# Designing a minibinder against flagellar protein FliT

The target is the flagellar protein FliT from Eubacteriales, and the sequence used here may represent just one domain of it. The binding site spreads across several helices and the loops toward the C-terminus, mixing hydrophobic side chains with charged and polar ones.

Target sequence: MNTELEGLLNQYREYTLKLINVVEEELYDDVEGLLTKREHIIDQINSNQHTKDEFSKVAKDLQILILQKKLTDLMNQKKSKIKNKLKSMAKNKSARKSYNKKFSVDSLFFNKKM

Starting binder, a 92-residue minibinder: MKKVVLADNEDFKAEAEKVSETLYNVVITVKPSDEAYEELGKELEEEGYEFTPVKDEDGNPAYLVDLPKDFVKLGKMNGVSDARAEKLFPDQ

Here is the predicted structure of the unmutated complex.
């Protein structure tokens, strides 16, 4: 049994659970820091001497891939929520009001800091 | 201002630039052809994005898409999260 590998993968699992919680609460400013800390764990796992069979068994027992899929799906759900809000706002503004956003040569050059 | 590359492949390039605390400008430049440009515009409209036809710095046709900060950050961080998790499972 590779106790160091188990400890590292458990830490990785804990960060993934924290990421899931933070995204559920829509506290998106905290996500990047947690991902960075989780990446440091990946570096330690990759420096650990273990076999593929040891890694696969522990990762399966700790549900690493299942939790990663949950995190991915949750982030996609939150992205879709924001996108649906954008669609509602666009319908309320109408395309004709948006013509006032000055789609003109001057707007293009100004936006490119001419 | 720091730009964030969202996508860069043979068909298009998408770069985001922060404009305010709540808004990013995303410029999507289509690389291969006028047909790809029109197809991208149809996809943007079908997906419900608000966009404006523009020219990039080289005069190539592009789209300017206004996106909230959280939308751009979630997309990037989800991709980063997936890519880094895949480092744990090389080959198999």
């Amino acid at each position: 049994m590779n106790t160091e590998l188990e400890g590292l993968l458990n830490q990785y699992r804990e960060y993934t659970l924290k990421l899931i919680n933070v995204v559920e609460e829509e506290l998106y400013d905290d996500v990047e820091g947690l991902l960075t800390k989780r990446e440091h764990i990946i570096d330690q796992i990759n420096s650990n001497q273990h076999t593929k069979d040891e890694f696969s068994k522990v990762a399966k027992d700790l549900q690493i891939l299942i939790l990663q899929k949950k995190l991915t799906d949750l982030m996609n759900q939150k992205k879709s929520k924001i996108k649906n809000k954008l669609k509602s706002m666009a319908k309320n503004k109408s395309a004709r009001k948006s013509y006032n956003k000055k789609f003109s040569v001057d707007s293009l050059f100004f936006n490119k800091k001419m | 201002m720091k730009k964030v590359v969202l996508a860069d492949n043979e068909d298009f390039k998408a770069e985001a630039e922060k404009v305010s605390e709540t808004l990013y400008n995303v410029v999507i430049t289509v690389k291969p052809s006028d047909e790809a440009y029109e197809e991208l515009g149809k996809e943007l409209e079908e997906e419900g994005y608000e966009f404006t036809p523009v020219k990039d710095e080289d005069g190539n046709p592009a789209y300017l898409v206004d996106l909230p900060k959280d939308f751009v950050k979630l997309g990037k961080m989800n991709g980063v999260s997936d890519a880094r998790a895949e480092k744990l499972f090389p080959d198999q």

Every structure and effect described here is a prediction, with no binding measurements behind it. The starting binder has no reliably modelled position on the target. Each variant adds one mutation to the best design so far and is compared with that design.

## 1. L74H

L74H, in the binder's second helix, is predicted to be deleterious. It replaces a hydrophobic leucine with a more polar ring. Neither version settles into a dependable pose, so the result cannot be traced to particular contacts. Leu74 stays.

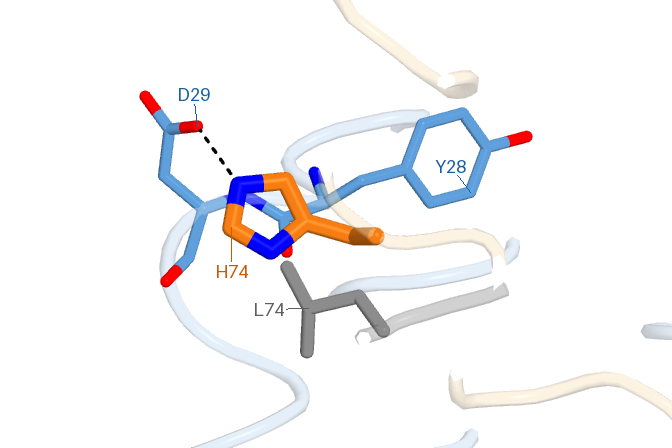
L74H near target Tyr28 and Asp29, with the earlier binder overlaid on the new pose, the old side chain in gray, the new one in orange and target residues in blue. In every panel, a dashed line is a polar contact in that particular model; the discussion ignores those that don't recur across predictions.

## 2. D91I

With D91I, in the binder's C-terminal loop, predicted binding is reduced. A negative charge gives way to a branched hydrocarbon, which is often costly at an exposed position. The binder's placement is uncertain both before and after, however, so the cause remains open. Asp91 is retained.

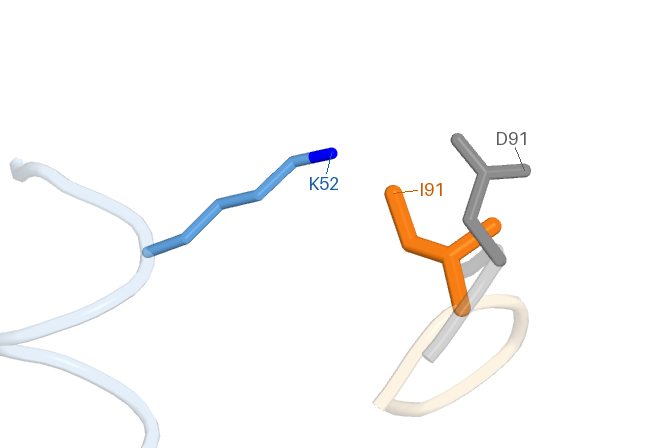
D91I beside target Lys52.

## 3. F71L

F71L, in the second helix, is predicted to be harmful. Leucine preserves the hydrophobic character but lacks the broad face of an aromatic ring. With no trustworthy pose for either design, there are no contacts to show whether that difference matters. The starting binder remains the best design so far.

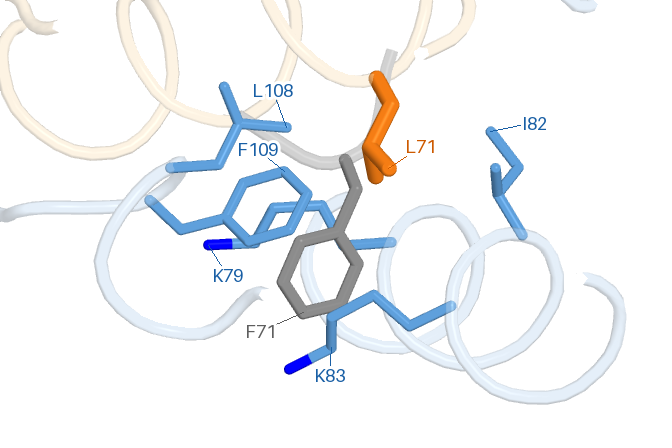
F71L with target Lys79, Ile82, Lys83, Leu108 and Phe109.

## 4. R84Q

R84Q, further along the second helix, brings a large increase in predicted affinity. The binder had no well-defined pose with arginine here, and it now has one. Gln84 hydrogen-bonds to the backbone of target Leu35 and to target Arg38 and Glu39, while resting against that glutamate and target Ile42.

Glutamine's neutral amide can both donate and accept hydrogen bonds, which suits a spot where opposite charges lie side by side. The longer arginine may have been crowded here, or repelled by target Arg38. R84Q is carried forward.

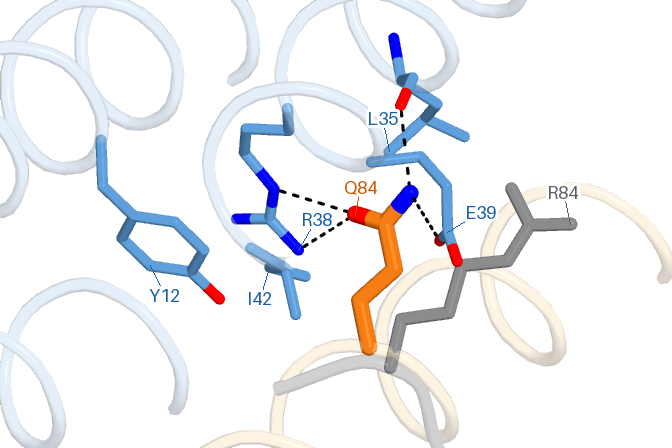
R84Q among target Tyr12, Leu35, Arg38, Glu39 and Ile42.

## 5. E17R

E17R, a charge reversal in the binder's second strand, is predicted to be neutral. Neither side chain makes lasting contact with the target, which probably explains the tolerance. The pose shifts, bringing binder Glu47 near the similarly charged target Asp106 and separating binder Lys73 from target Tyr28. The mutation is not adopted.

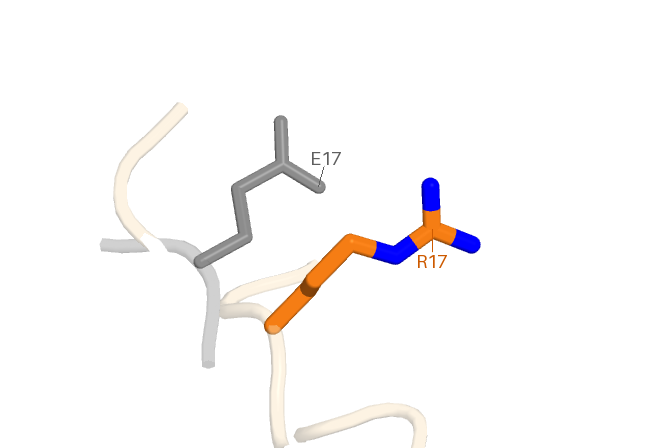
E17R with the earlier binder overlaid on the new pose and no target residue near enough to draw.

## 6. E57L

Predicted binding is essentially unchanged by E57L, in a binder loop. The pose moves, but leucine, like the glutamate before it, finds no steady partner on the target. A hydrophobic side chain presumably has little to offer without a surface to cover. Glu57 stays.

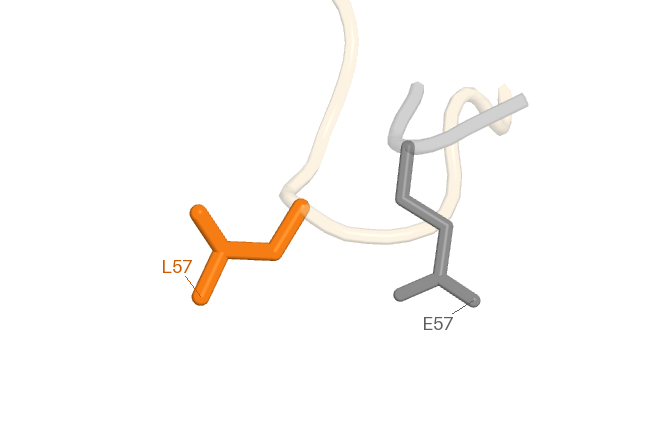
E57L with the earlier binder superimposed on the new pose and no target residue within drawing range.

## 7. Q92F

Q92F, at the binder's C-terminus, is predicted to be harmless but no improvement. Glutamine lies against target Leu65, and phenylalanine keeps that contact while also reaching target Gln68 and Lys113.

As the pose adjusts, binder Phe71 meets target Phe110 and binder Asp82 hydrogen-bonds to target Asn111. Against this, binder Glu47 approaches the negative charge of target Asp106, and binder Lys73 leaves target Tyr28. These changes may cancel, or contacts at a chain end may simply be worth little. Gln92 is retained.

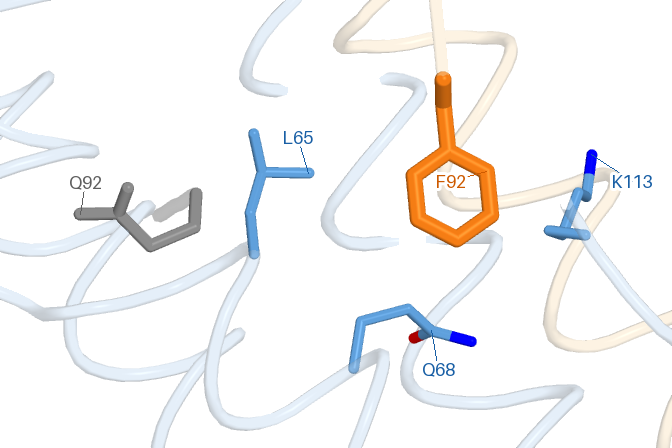
Q92F with target Leu65, Gln68 and Lys113, the earlier binder overlaid on the new pose.

## 8. M77Y

M77Y, in the middle of the second helix, is expected to hurt badly. Methionine nestles against target Val31, Glu32 and Leu35, whereas the tyrosine variant no longer has a reliable pose. A slender, flexible side chain can mould itself to a helix surface, and a bulky, rigid ring probably cannot fit the same space. Met77 stays.

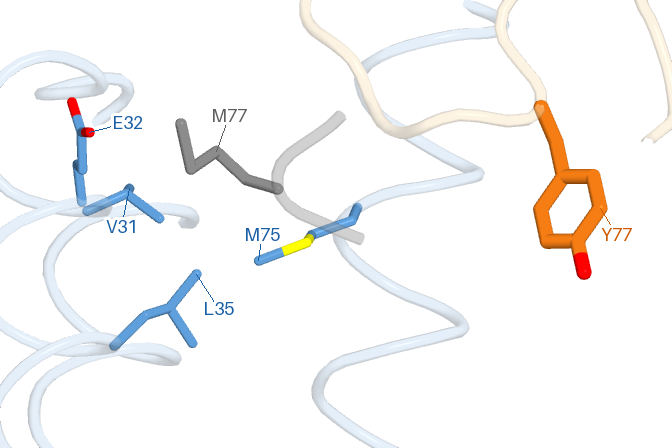
M77Y with target Val31, Glu32, Leu35 and Met75, the variant overlaid on the earlier design's pose.

## 9. M77H

With M77H, at the same position, predicted affinity decreases sharply. The binder's placement again becomes uncertain, leaving no dependable replacement for methionine's contacts with target Val31, Glu32 and Leu35.

Histidine is smaller than tyrosine, so size alone is an unlikely explanation. Both are rigid rings bearing polar atoms, which suggests that this patch prefers a flexible, nonpolar partner. The R84Q design remains the best so far.

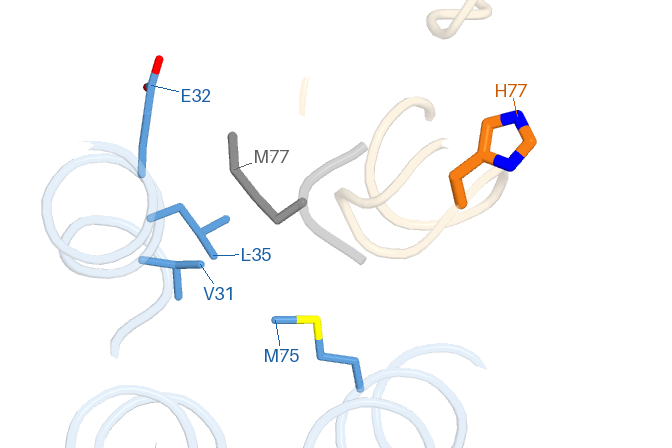
M77H with target Val31, Glu32, Leu35 and Met75, the variant superimposed on the earlier design's pose.

## 10. S33T

S33T adds a methyl group in a binder loop and is predicted to be neutral. Neither serine nor threonine engages the target consistently. The pose shifts and binder Lys73 again parts from target Tyr28 at no evident cost, so that contact appears dispensable. Ser33 is kept.

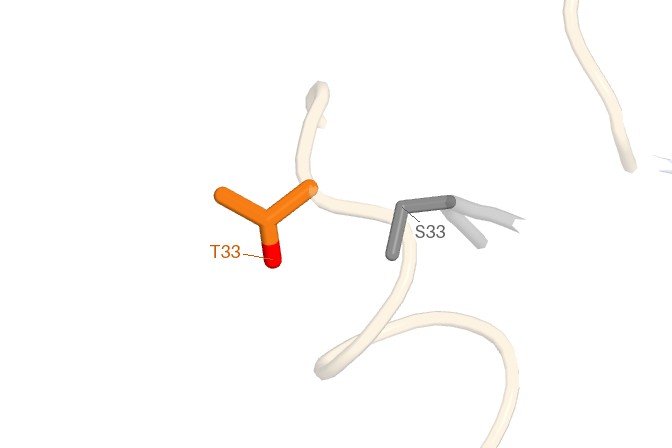
S33T with the earlier binder overlaid on the new pose and no target residue close enough to show.

## 11. D66Y

D66Y, in the binder's fifth strand, leaves predicted binding about the same. The aromatic ring makes no persistent target contact, and neither does the original aspartate.

The differences arise elsewhere as the pose moves. Target Asn111 gains contact with binder Asn78 and a hydrogen bond to binder Asp82, while binder Glu47 comes close to the like charge of target Asp106. Binder Lys73 loses target Tyr28, and binder Met77 loses target Glu32. These changes appear to balance, and the mutation is dropped.

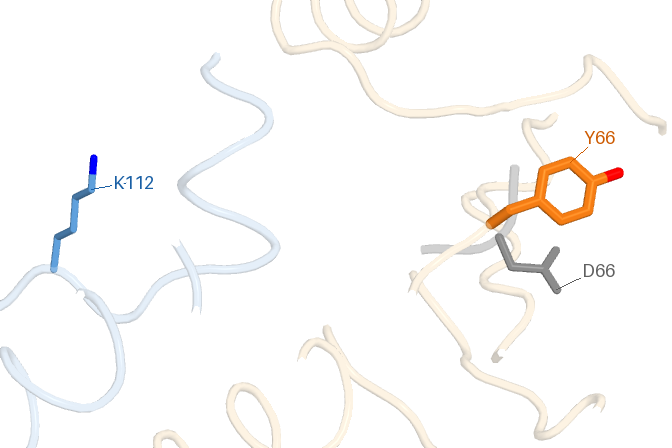
D66Y beside target Lys112.

## 12. G75I

G75I, in the second helix, is predicted to be beneficial. Glycine only grazes target Lys79, whereas isoleucine packs against the ring of target Phe109 in the C-terminal region. The pose also shifts, adding a backbone hydrogen bond between binder Ser81 and target Gln68 and removing the contact between binder Lys73 and target Tyr28.

Isoleucine's particular shape plausibly fills a space that glycine leaves empty beside the aromatic ring, though the repositioning may contribute too. G75I joins R84Q in the best design so far.

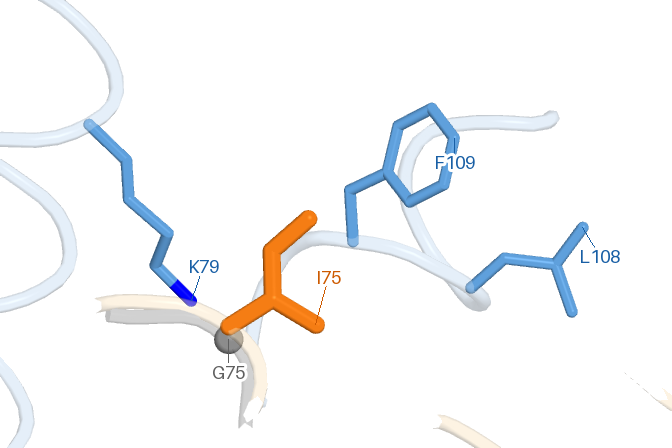
G75I with target Lys79, Leu108 and Phe109.

## 13. V4I

V4I, in the binder's first strand, is expected to help. Neither residue has a steady target contact, so local interactions with FliT do not explain the result. Elsewhere, binder Glu43 gains a hydrogen bond to the backbone of target Val105.

The extra carbon may adjust packing within the binder and so position its first helix more favorably, but that link is only an inference. V4I is carried forward alongside G75I and R84Q.

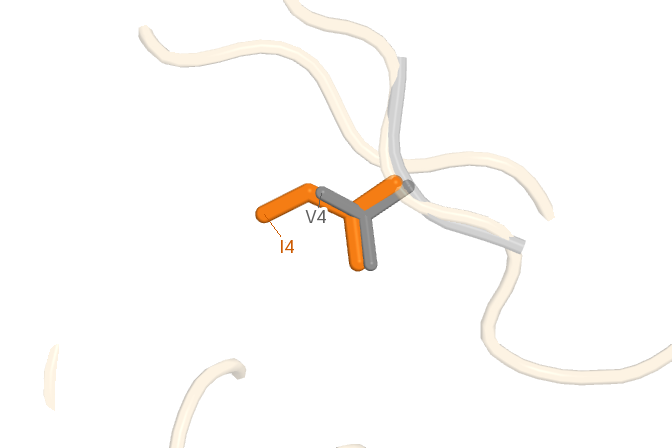
V4I, with no target residue near enough to draw.

## 14. F89I

F89I, just past the end of the second helix, has a neutral predicted effect. Phenylalanine sits against target Phe55, Ala59, Ile64 and Leu65, and the smaller isoleucine keeps all of these except Ala59. Binder Asn78 also loses touch with target Asn111, as does binder Leu88 with target Ile42.

This patch seems to accept an aliphatic side chain about as readily as an aromatic one. With nothing gained, Phe89 stays.

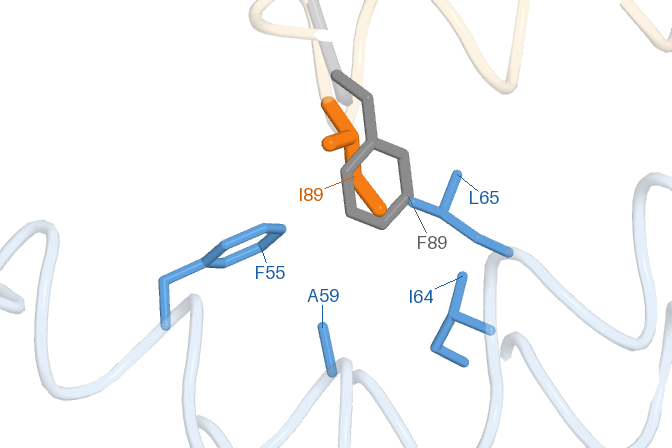
F89I against target Phe55, Ala59, Ile64 and Leu65.

## 15. E39K

Predicted affinity decreases with E39K, in the binder's first helix. The original glutamate only brushes target Arg96, while lysine lies against target Phe103. Binder Met77 regains target Glu32, but binder Leu40 loses target Val105 and binder Pro68 loses target Ile82.

A positive charge may be unwelcome in this basic stretch of the target, and the lost hydrophobic packing probably outweighs the new contacts. Binder Glu39 is retained.

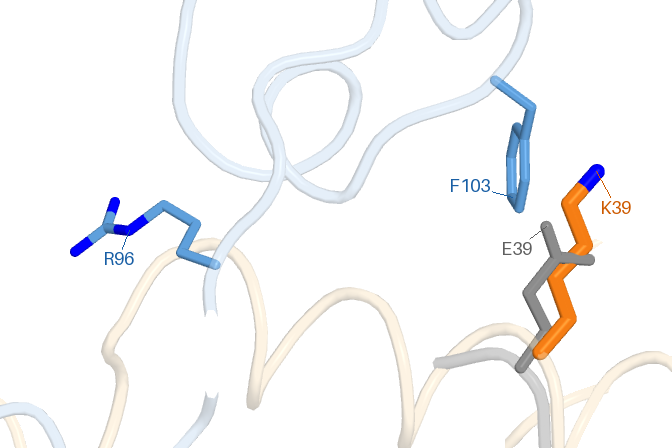
E39K with target Arg96 and Phe103.

## 16. I75L

I75L, a swap between isomers in the second helix, is predicted to be strongly deleterious. Isoleucine rests on target Phe109, but with leucine the complex can no longer be modelled with confidence.

The two side chains have the same size and similar hydrophobicity, so shape is the likely distinction. Isoleucine branches next to the backbone, whereas leucine branches one carbon further out and may crowd the target. Together with the glycine result, this suggests a space that rewards filling only when the fit is close. Ile75 stays.

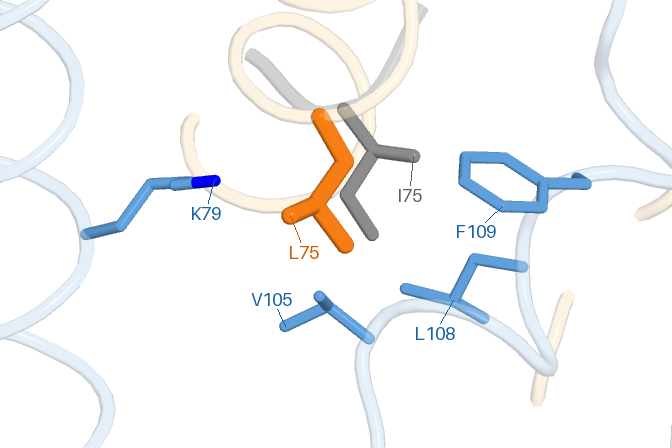
I75L with target Lys79, Val105, Leu108 and Phe109.

## 17. L44Q

L44Q, in the first helix, greatly reduces predicted binding. Leucine packs against target Val105, while glutamine holds no steady contact. In the shifted pose, binder Ile28 leaves target Phe109, and binder Glu43 loses both its contact with target Ser104 and its hydrogen bond to the backbone of target Val105.

Binder Lys69 gains a salt bridge to target Asp29, binder Phe71 reaches target Leu86, and binder Gln84 packs against target Arg38, but these do not compensate. A polar amide probably disrupts the hydrophobic surface that holds the target's C-terminal region. Leu44 is kept.

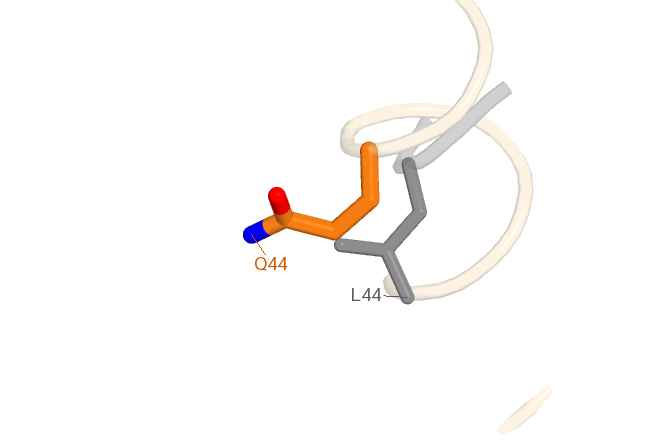
L44Q with the earlier binder overlaid on the new pose and no target residue close enough to draw.

## The best design

The best design overall carries V4I, G75I and R84Q. Its predicted binding is greatly improved over the start, and its interface is modelled with confidence.

Final sequence: MKKIVLADNEDFKAEAEKVSETLYNVVITVKPSDEAYEELGKELEEEGYEFTPVKDEDGNPAYLVDLPKDFVKLIKMNGVSDAQAEKLFPDQ

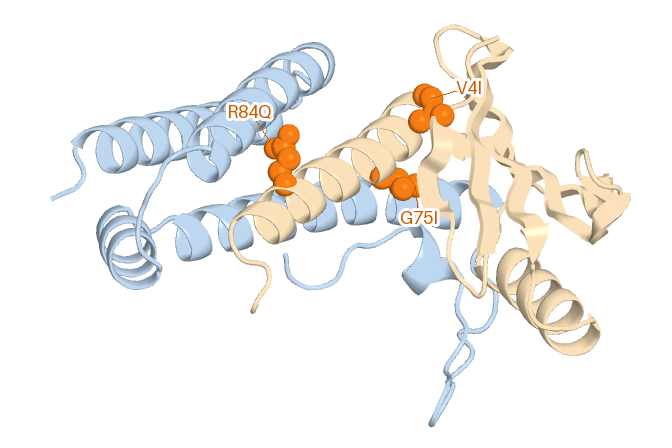
The whole final complex, with the target in pale blue, the binder in pale orange and side chains that differ from the start as orange spheres.

## What FliT wants from a binder

The predictions favor a binder that lays a helix along the target's helices while cradling its C-terminal region. On the helical side, they favor glutamine at binder position 84, hydrogen-bonding around target Arg38 and Glu39, and flexible methionine at 77, against target Val31 and Leu35. Binder Leu74 covers target Tyr28 and Met75, and binder Leu88 and Phe89 meet the hydrophobic patch around target Phe55, where isoleucine also serves at 89.

For the C-terminal region, the predictions favor closely fitted hydrophobic side chains. Binder Ile75 and Phe71 meet target Phe109, binder Leu40 and Leu44 meet target Val105, and binder Phe12 and Ile28 meet target Leu108. Binder Glu43, Glu46 and Glu47 add salt bridges to target Lys101, Arg96 and Lys83, respectively, although their contributions are untested. Isoleucine at binder position 4 appears to help indirectly.

The predictions weigh against arginine at binder position 84, tyrosine or histidine at 77, leucine or glycine at 75, glutamine at 44 and lysine at 39. Histidine at 74, leucine at 71 and isoleucine at 91 are also disfavored, though only in designs without a reliable pose. The mutations at 17, 33, 57, 66 and 92 offer no predicted gain, so fit and chemistry at the central positions appear to matter more than extra contacts at the edges.